Replacements in a nanobody against an ABM domain-containing protein

A histidine stood on a helix of the target, an ABM domain-containing protein from Gammaproteobacteria, among acidic and amide side chains and near a largely hydrophobic strand. The binder was a nanobody of 118 residues. All structures and binding outcomes here were computed, not measured.

Target sequence: MNQTNTVFEILKWKSKSEVSDEQMISAVNVMVADLTTLQGFLNQTLYKDSNGFWVDVYYWETEQNAHDSNGAMADKASFKDLMGLTRA

Starting nanobody: QVQLQESGGGLVQPGGSLRLSCIASGRIDDLYTIGWFRQVPGKERTFVSGIYLLTDSLYYVNSVKGRFTISRDRAKNTVYLQMNSLKPEDTAVYYCAARKVNRDDYYWGQGTQVTVSS

Modelled complex:
């Protein structure tokens, strides 16, 4: 059933120059494994856009689920490792 | 403590566009999220779109996918909602809303009316 109150989240970044596409994909997959443990997580899609930005799209059952994920992930090694591969 | 002031609402035809603005002022250096809810009379406020300010992650309710775009101007402490391809079901009062770290409660603006009607 498609629910109109489901929420999607979009995050965009560029990788550091020494980071390969394979390294970035691997780091994101590790973070997604942690996301799948969180209340209301539905799905994730990662792609690289025509300008070279990585774009990660997450789908959540509710806005509150999406909001709560920010606190839950902030201290996770998977999130910190991913942030270490991105440009500031 | 936090003041939010909306503008940009109005009357448009189906398929039209509007751009809402929300200026944040006061004690805003620890805001965590800022965004938009909307309310139809007799119904509760429902989430539309938001920005998580730490990472600039963008959030949308699925019903506005591909039609609404949220953005911000950090220098002006202003958040925008670009609303394209408007439908009659988008008719509502749109409220700017902000949250601080470790808080469940929102700060609310006064609201701005958006009416989509032929």
């Amino acid at each position: 059933m498609n629910q109109t109150n489901t929420v999607f989240e979009i995050l965009k970044w560029k990788s550091k120059s020494e980071v390969s596409d394979e390294q970035m994909i691997s780091a994101v997959n590790v973070m997604v494994a942690d996301l799948t443990t969180l209340q209301g997580f539905l799905n994730q899609t990662l792609y690289k856009d025509s300008n070279g930005f990585w774009v990660d799209v997450y789908y959540w059952e509710t806005e509150q689920n999406a909001h709560d994920s920010n606190g839950a992930m902030a201290d996770k090694a998977s999130f910190k490792d991913l942030m270490g591969l991105t440009r500031a | 403590q936090v003041q939010l002031q909306e503008s940009g609402g109005g009357l448009v035809q189906p398929g039209g566009s509007l751009r809402l603005s929300c200026i944040a002022s006061g004690r805003i250096d620890d805001l965590y999220t800022i965004g938009w809810f909307r309310q139809v009379p007799g119904k509760e406020r429902t989430f539309v779109s938001g920005i998580y300010l730490l990472t600039d992650s963008l959030y949308y309710v699925n019903s506005v996918k591909g039609r609404f775009t949220i953005s911000r101007d950090r220098a002006k402490n202003t958040v925008y909602l670009q609303m394209n391809s408007l439908k009659p079901e988008d008719t509502a009062v749109y409220y700017c809303a902000a949250r601080k770290v470790n808080r469940d409660d929102y700060y609310w603006g006064q609201g701005t009316q958006v009416t989509v009607s032929s």

Numbering ran sequentially along each chain, not by an antibody scheme. Replacements were always in the nanobody, and the residues they touched were the target's. Each round was compared with the baseline, the best design so far.

Round 1 made Y32K/R99M/Y106T. Tyr32 in CDR1 had rested on the target's His67. In CDR3, Arg99 had hydrogen-bonded to Gln64 and His67, and Tyr106 to Glu63. Predicted binding was far worse than the baseline's. No reliable pose emerged, perhaps because three contacts with the helix were disturbed at once.

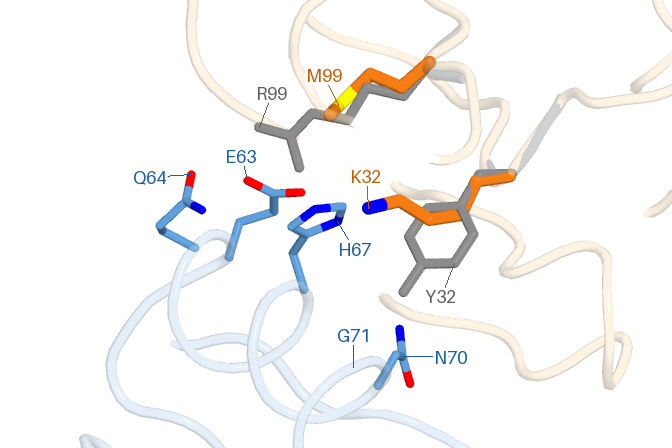
R99M and Y32K laid onto the baseline pose near target Glu63, Gln64 and His67, with old side chains gray, new ones orange and the target blue. These views use one predicted model apiece and draw its polar contacts as dashes; the text counts only contacts that most of the models share.

Round 2 made Y32F alone, removing the hydroxyl from the ring against His67. It was predicted to be about neutral for binding. Phe32 touched His67 and Asn70, which suggested that the hydroxyl contributed little.

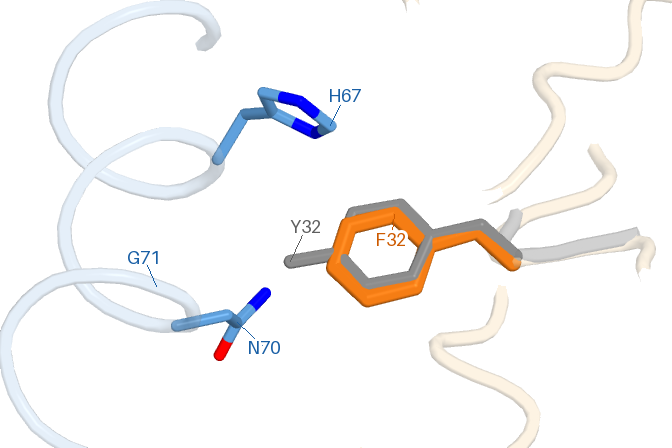
Y32F beside target His67, Asn70 and Gly71.

Round 3 made R103T in CDR3, where the arginine had no lasting contact with the target. The modelled interaction was roughly preserved. Thr103 found no partner either, and the starting design remained the baseline.

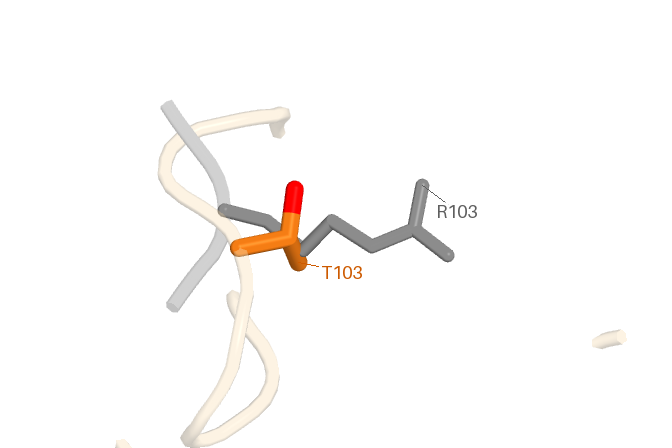
R103T, with no target residue close enough to draw.

Round 4 made Y52V/Y59F/Y106F. In CDR2, Tyr52 had leaned on Asn70, while Tyr59 had covered Val7, Glu9 and Ala66 and hydrogen-bonded to Glu9 and Asn70. Tyr106 had bonded to Glu63. Computed binding was weaker. Val52 and Phe106 only grazed their partners, and Phe59 kept its packing without the hydrogen bonds. New bonds from Tyr32 to Asn70 and from the Arg103 backbone to His67 apparently did not cover the combined losses.

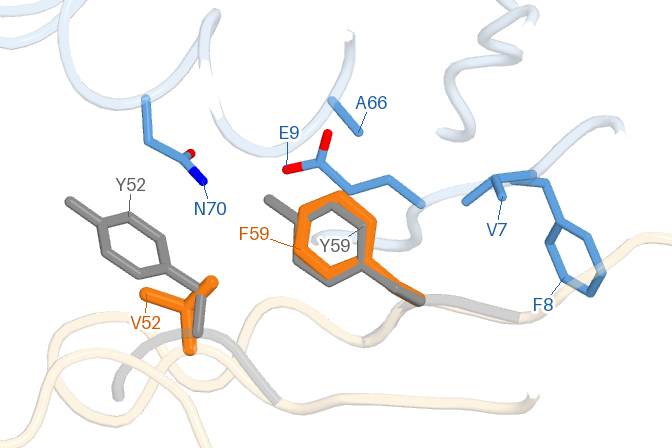
Y59F and Y52V with target Val7, Glu9, Ala66 and Asn70.

Round 5 made T55I/S57W/L58I in CDR2. Thr55 had brushed Leu11, Ser57 had sat against Glu9, and Leu58 had paired its backbone with that of Ile10. The predicted interface was far poorer than the baseline's. The nanobody had no dependable placement, possibly because tryptophan was too bulky so near the paired backbones.

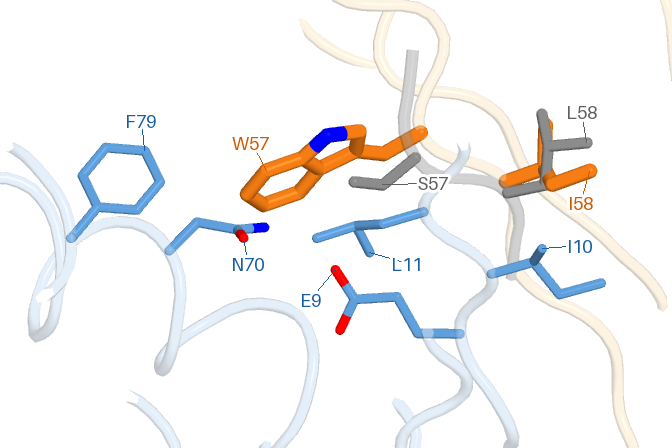
S57W and L58I near target Glu9, Ile10 and Leu11.

Round 6 made Y32F/S57I/L58F, at residues that had met His67, Glu9 and Ile10 respectively. The set was predicted to be strongly unfavorable. Phe32 stayed on His67, Ile57 touched Glu9 and Leu11, and Phe58 kept the backbone bond, so the contacts did not explain the drop. Since Y32F alone had been neutral, the CDR2 pair was the likelier cause.

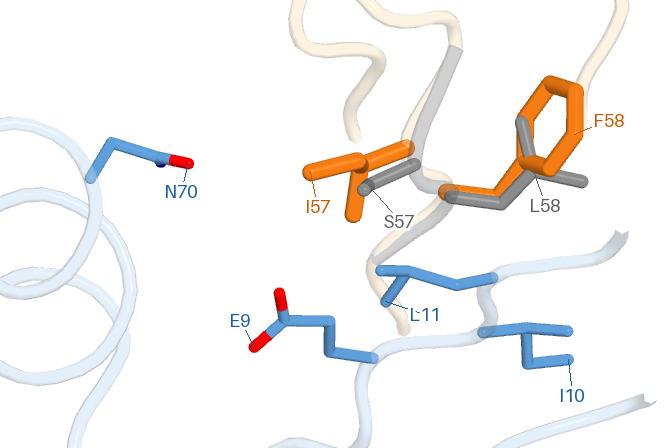
S57I and L58F with target Glu9, Ile10 and Leu11.

Round 7 made T55S/D56K/L58I. Thr55 and Asp56 had only skimmed Leu11 and Ile10, and Leu58 had held the backbone bond to Ile10. The modelled interaction was undermined. Ser55 and Lys56 remained marginal, Ile58 kept the bond, and Tyr52 gained packing and a hydrogen bond with His67. Nothing in these contacts accounted for the loss.

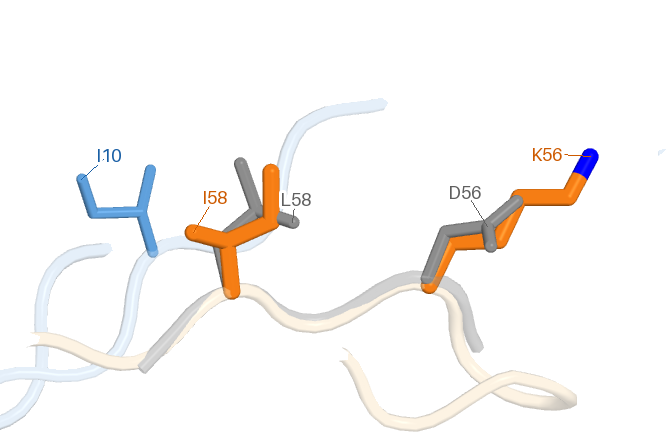
L58I and D56K beside target Ile10.

Round 8 made S57T/Y59F/R99Q. Ser57 and Tyr59 had both met Glu9, and Arg99 had bonded to Gln64 and His67. Computed binding was much weaker. No trustworthy pose was found, and with both strand and helix contacts altered, no single replacement could be blamed.

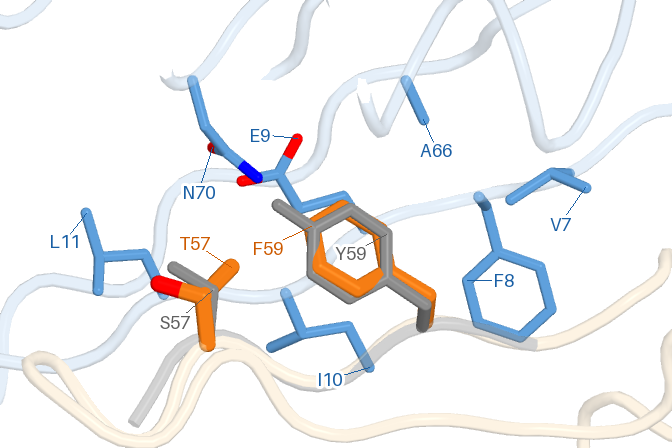
Y59F and S57T laid onto the baseline pose near target Val7, Glu9 and Ala66.

Round 9 made Y32N/S57T/Y106L, where the old side chains had touched His67, Glu9 and Glu63 respectively. Predicted binding fell far below the baseline's. The pose was uncertain. Leucine could not supply the hydrogen bond of Tyr106, though S57T, shared with round 8, was also suspect.

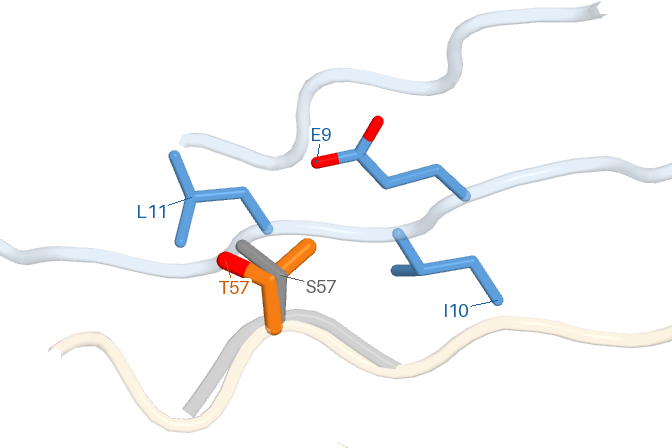
S57T laid onto the baseline pose near target Glu9, Ile10 and Leu11.

Round 10 made Y32W/L58I/Y59G. Tyr32 had lain on His67, Leu58 had paired with Ile10, and Tyr59 had spanned strand and helix. The set was predicted to be highly unfavorable. No convincing complex formed, plausibly in part because glycine left nothing to cover Val7 and Ala66.

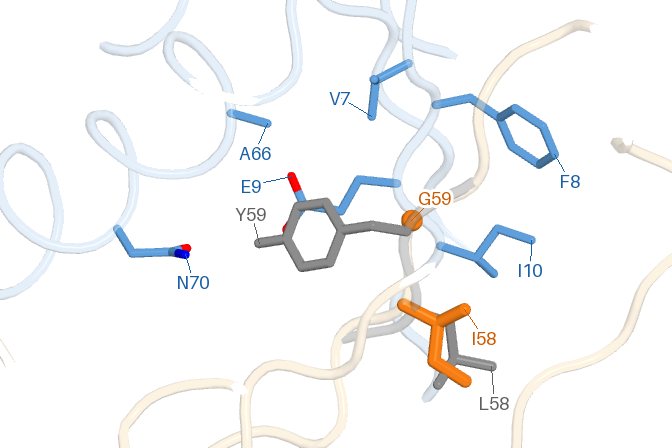
Y59G and L58I laid onto the baseline pose near target Val7, Ile10 and Ala66.

Round 11 made S57T alone, adding a methyl group to the serine against Glu9. The modelled interaction was severely undermined. There was no reliable pose, although threonine retains a hydroxyl, which suggested little tolerance for extra bulk here. This replacement could by itself have explained rounds 8 and 9.

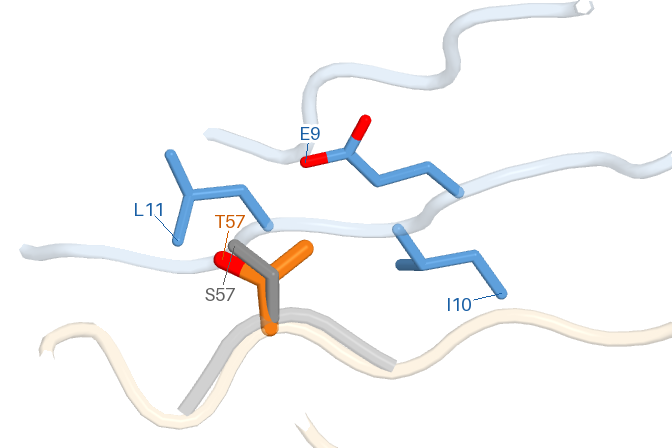
S57T alone, laid onto the baseline pose beside target Glu9, Ile10 and Leu11.

Round 12 made Y32R/Y52D/R99H. Tyr32 and Arg99 had both contacted His67, and Tyr52 had rested on Asn70. Computed binding was far weaker. The nanobody found no settled position, perhaps because histidine lacked the reach of Arg99 and aspartate the surface of Tyr52.

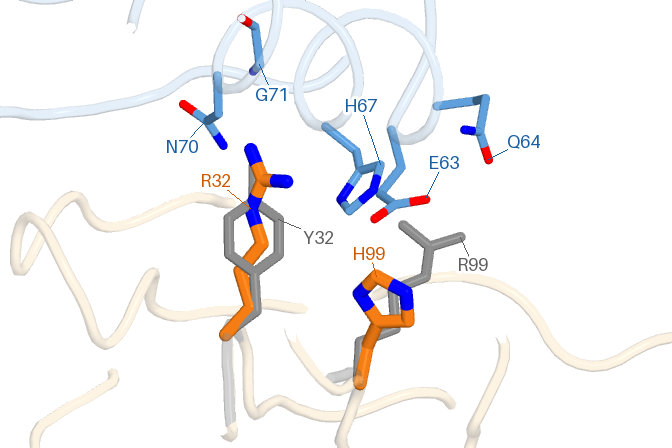
R99H and Y32R laid onto the baseline pose near target Glu63, Gln64 and His67.

Round 13 made L54F/T55I/R103T. Leu54 and Arg103 had lacked lasting contacts, and Thr55 had just reached Leu11. Predicted binding was better than the baseline's. Phe54 settled on Phe79, Ile55 met Leu11 and Phe79, and Thr103 stayed free. As R103T alone had been neutral, the gain probably came from the CDR2 pair covering this hydrophobic patch. All three were carried into the new baseline.

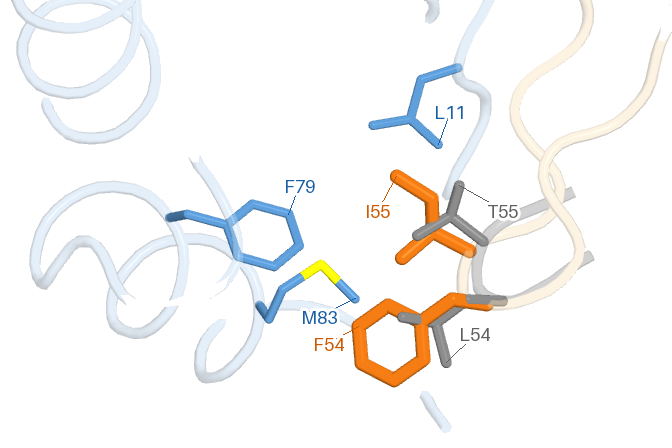
T55I and L54F with target Leu11, Phe79 and Met83.

Round 14 made Y32D, exchanging the ring on His67 for a short acid. It was predicted to be favorable and was carried forward. Asp32 hardly reached His67, so direct contact did not explain the gain. In this new baseline Arg99 formed a salt bridge with Glu63, so the replacement may have let neighboring residues settle differently.

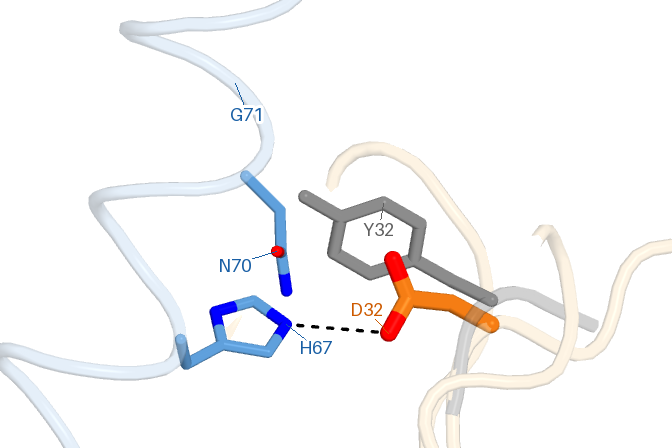
Y32D beside target His67, Asn70 and Gly71.

Round 15 made D32Y/I55T/D104P. Asp32 had grazed His67 and Ile55 had lain against Leu11. Asp104 in CDR3 had hydrogen-bonded to Gln64 while sitting near the like charge of the target's Asp68. The modelled interaction was greatly weakened. Tyr32 packed and bonded with His67, but Thr55 nearly lost Leu11, Pro104 had no steady partner, and the Arg99 salt bridge disappeared. Those losses probably outweighed any relief from charge repulsion.

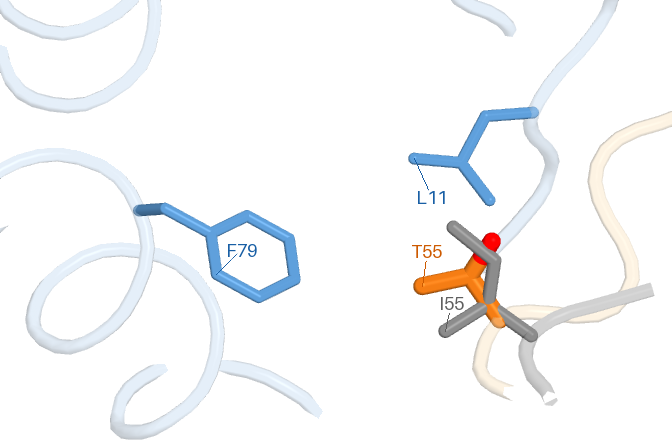
I55T with target Leu11 and Phe79.

Round 16 made Y52N/S57V/L58Y. Tyr52 had rested on Asn70 and Leu58 had paired with Ile10. Ser57 by now touched Leu11 and hydrogen-bonded to Glu9. Computed binding was much weaker. Tyr58 added packing on Ile10, but Asn52 scarcely reached Asn70 and Val57 could not bond to Glu9. Also lost were the Ile55 contact with Leu11, the Tyr59 bond to Glu9 and the Arg99 salt bridge. Extra bulk at 57 may again have unsettled the fit.

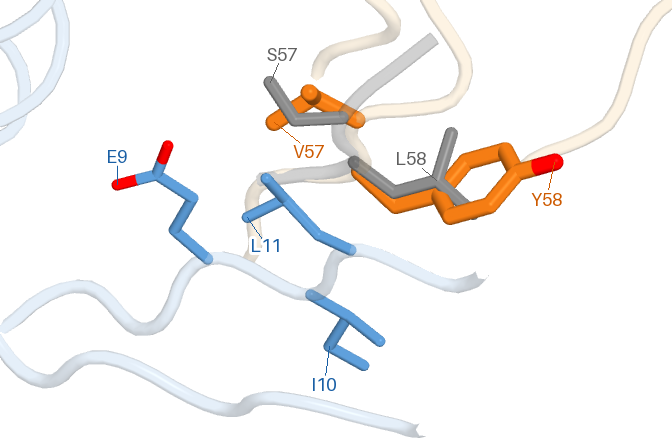
S57V and L58Y with target Glu9, Ile10 and Leu11.

Round 17 made I55L/L58M/Y59L. Ile55 had touched Leu11, Leu58 had paired with Ile10, and Tyr59 had packed between strand and helix while bonding to Glu9 and Asn70. The predicted interface was better than the baseline's, and all three were kept. Leu55 lay on Phe79, and Met58 added packing on Ile10 to its backbone bond. Leu59 gave up the hydrogen bonds but touched Val7, Glu9, Glu63 and Ala66. A closer nonpolar fit was the likely reason, though the credit could not be divided.

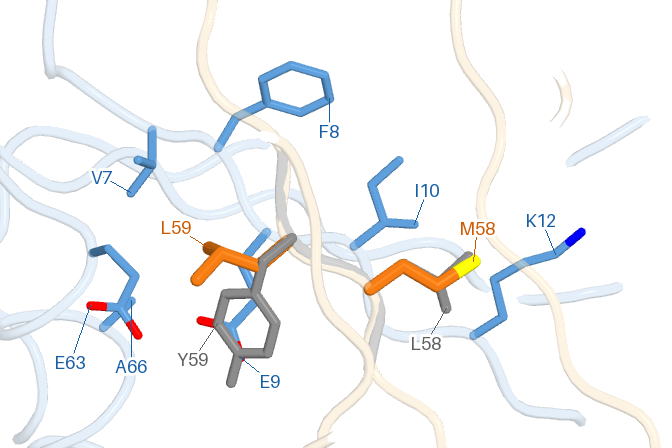
Y59L and L58M with target Val7, Glu9, Ile10, Glu63 and Ala66.

That design was the best overall. It differed from the start by Y32D/L54F/T55L/L58M/Y59L/R103T and was predicted to bind far better, with a confidently modelled interface.

Final nanobody: QVQLQESGGGLVQPGGSLRLSCIASGRIDDLDTIGWFRQVPGKERTFVSGIYLFLDSMLYVNSVKGRFTISRDRAKNTVYLQMNSLKPEDTAVYYCAARKVNTDDYYWGQGTQVTVSS

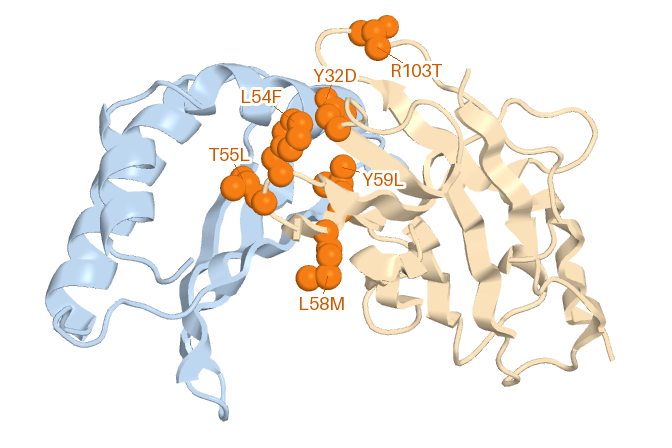
The whole final complex, with the target pale blue, the nanobody pale orange and side chains that differ from the start as orange spheres.

Along the target's strand, the predictions favored backbone pairing of nanobody residues 58, 60 and 62 with Ile10, Phe8 and Thr6. Framework residues Phe47, Tyr60 and Lys65 added packing, though they were never varied. The favored side chains were a small serine at 57 against Glu9, and nonpolar ones at 55, 58 and 59 against Phe79, Ile10 and the Val7 and Ala66 surface. Phe54 no longer held a steady contact at the end.

On the helix, the predictions favored Arg99 for Glu63 and His67, Tyr106 for Glu63, Asp104 for Gln64 and Tyr52 for Asn70, although these were only tested in combinations. At 32 they preferred aspartate to tyrosine. They argued most clearly against enlarging Ser57, even to threonine, and more tentatively against shrinking Tyr52 or removing the polar contacts of CDR3.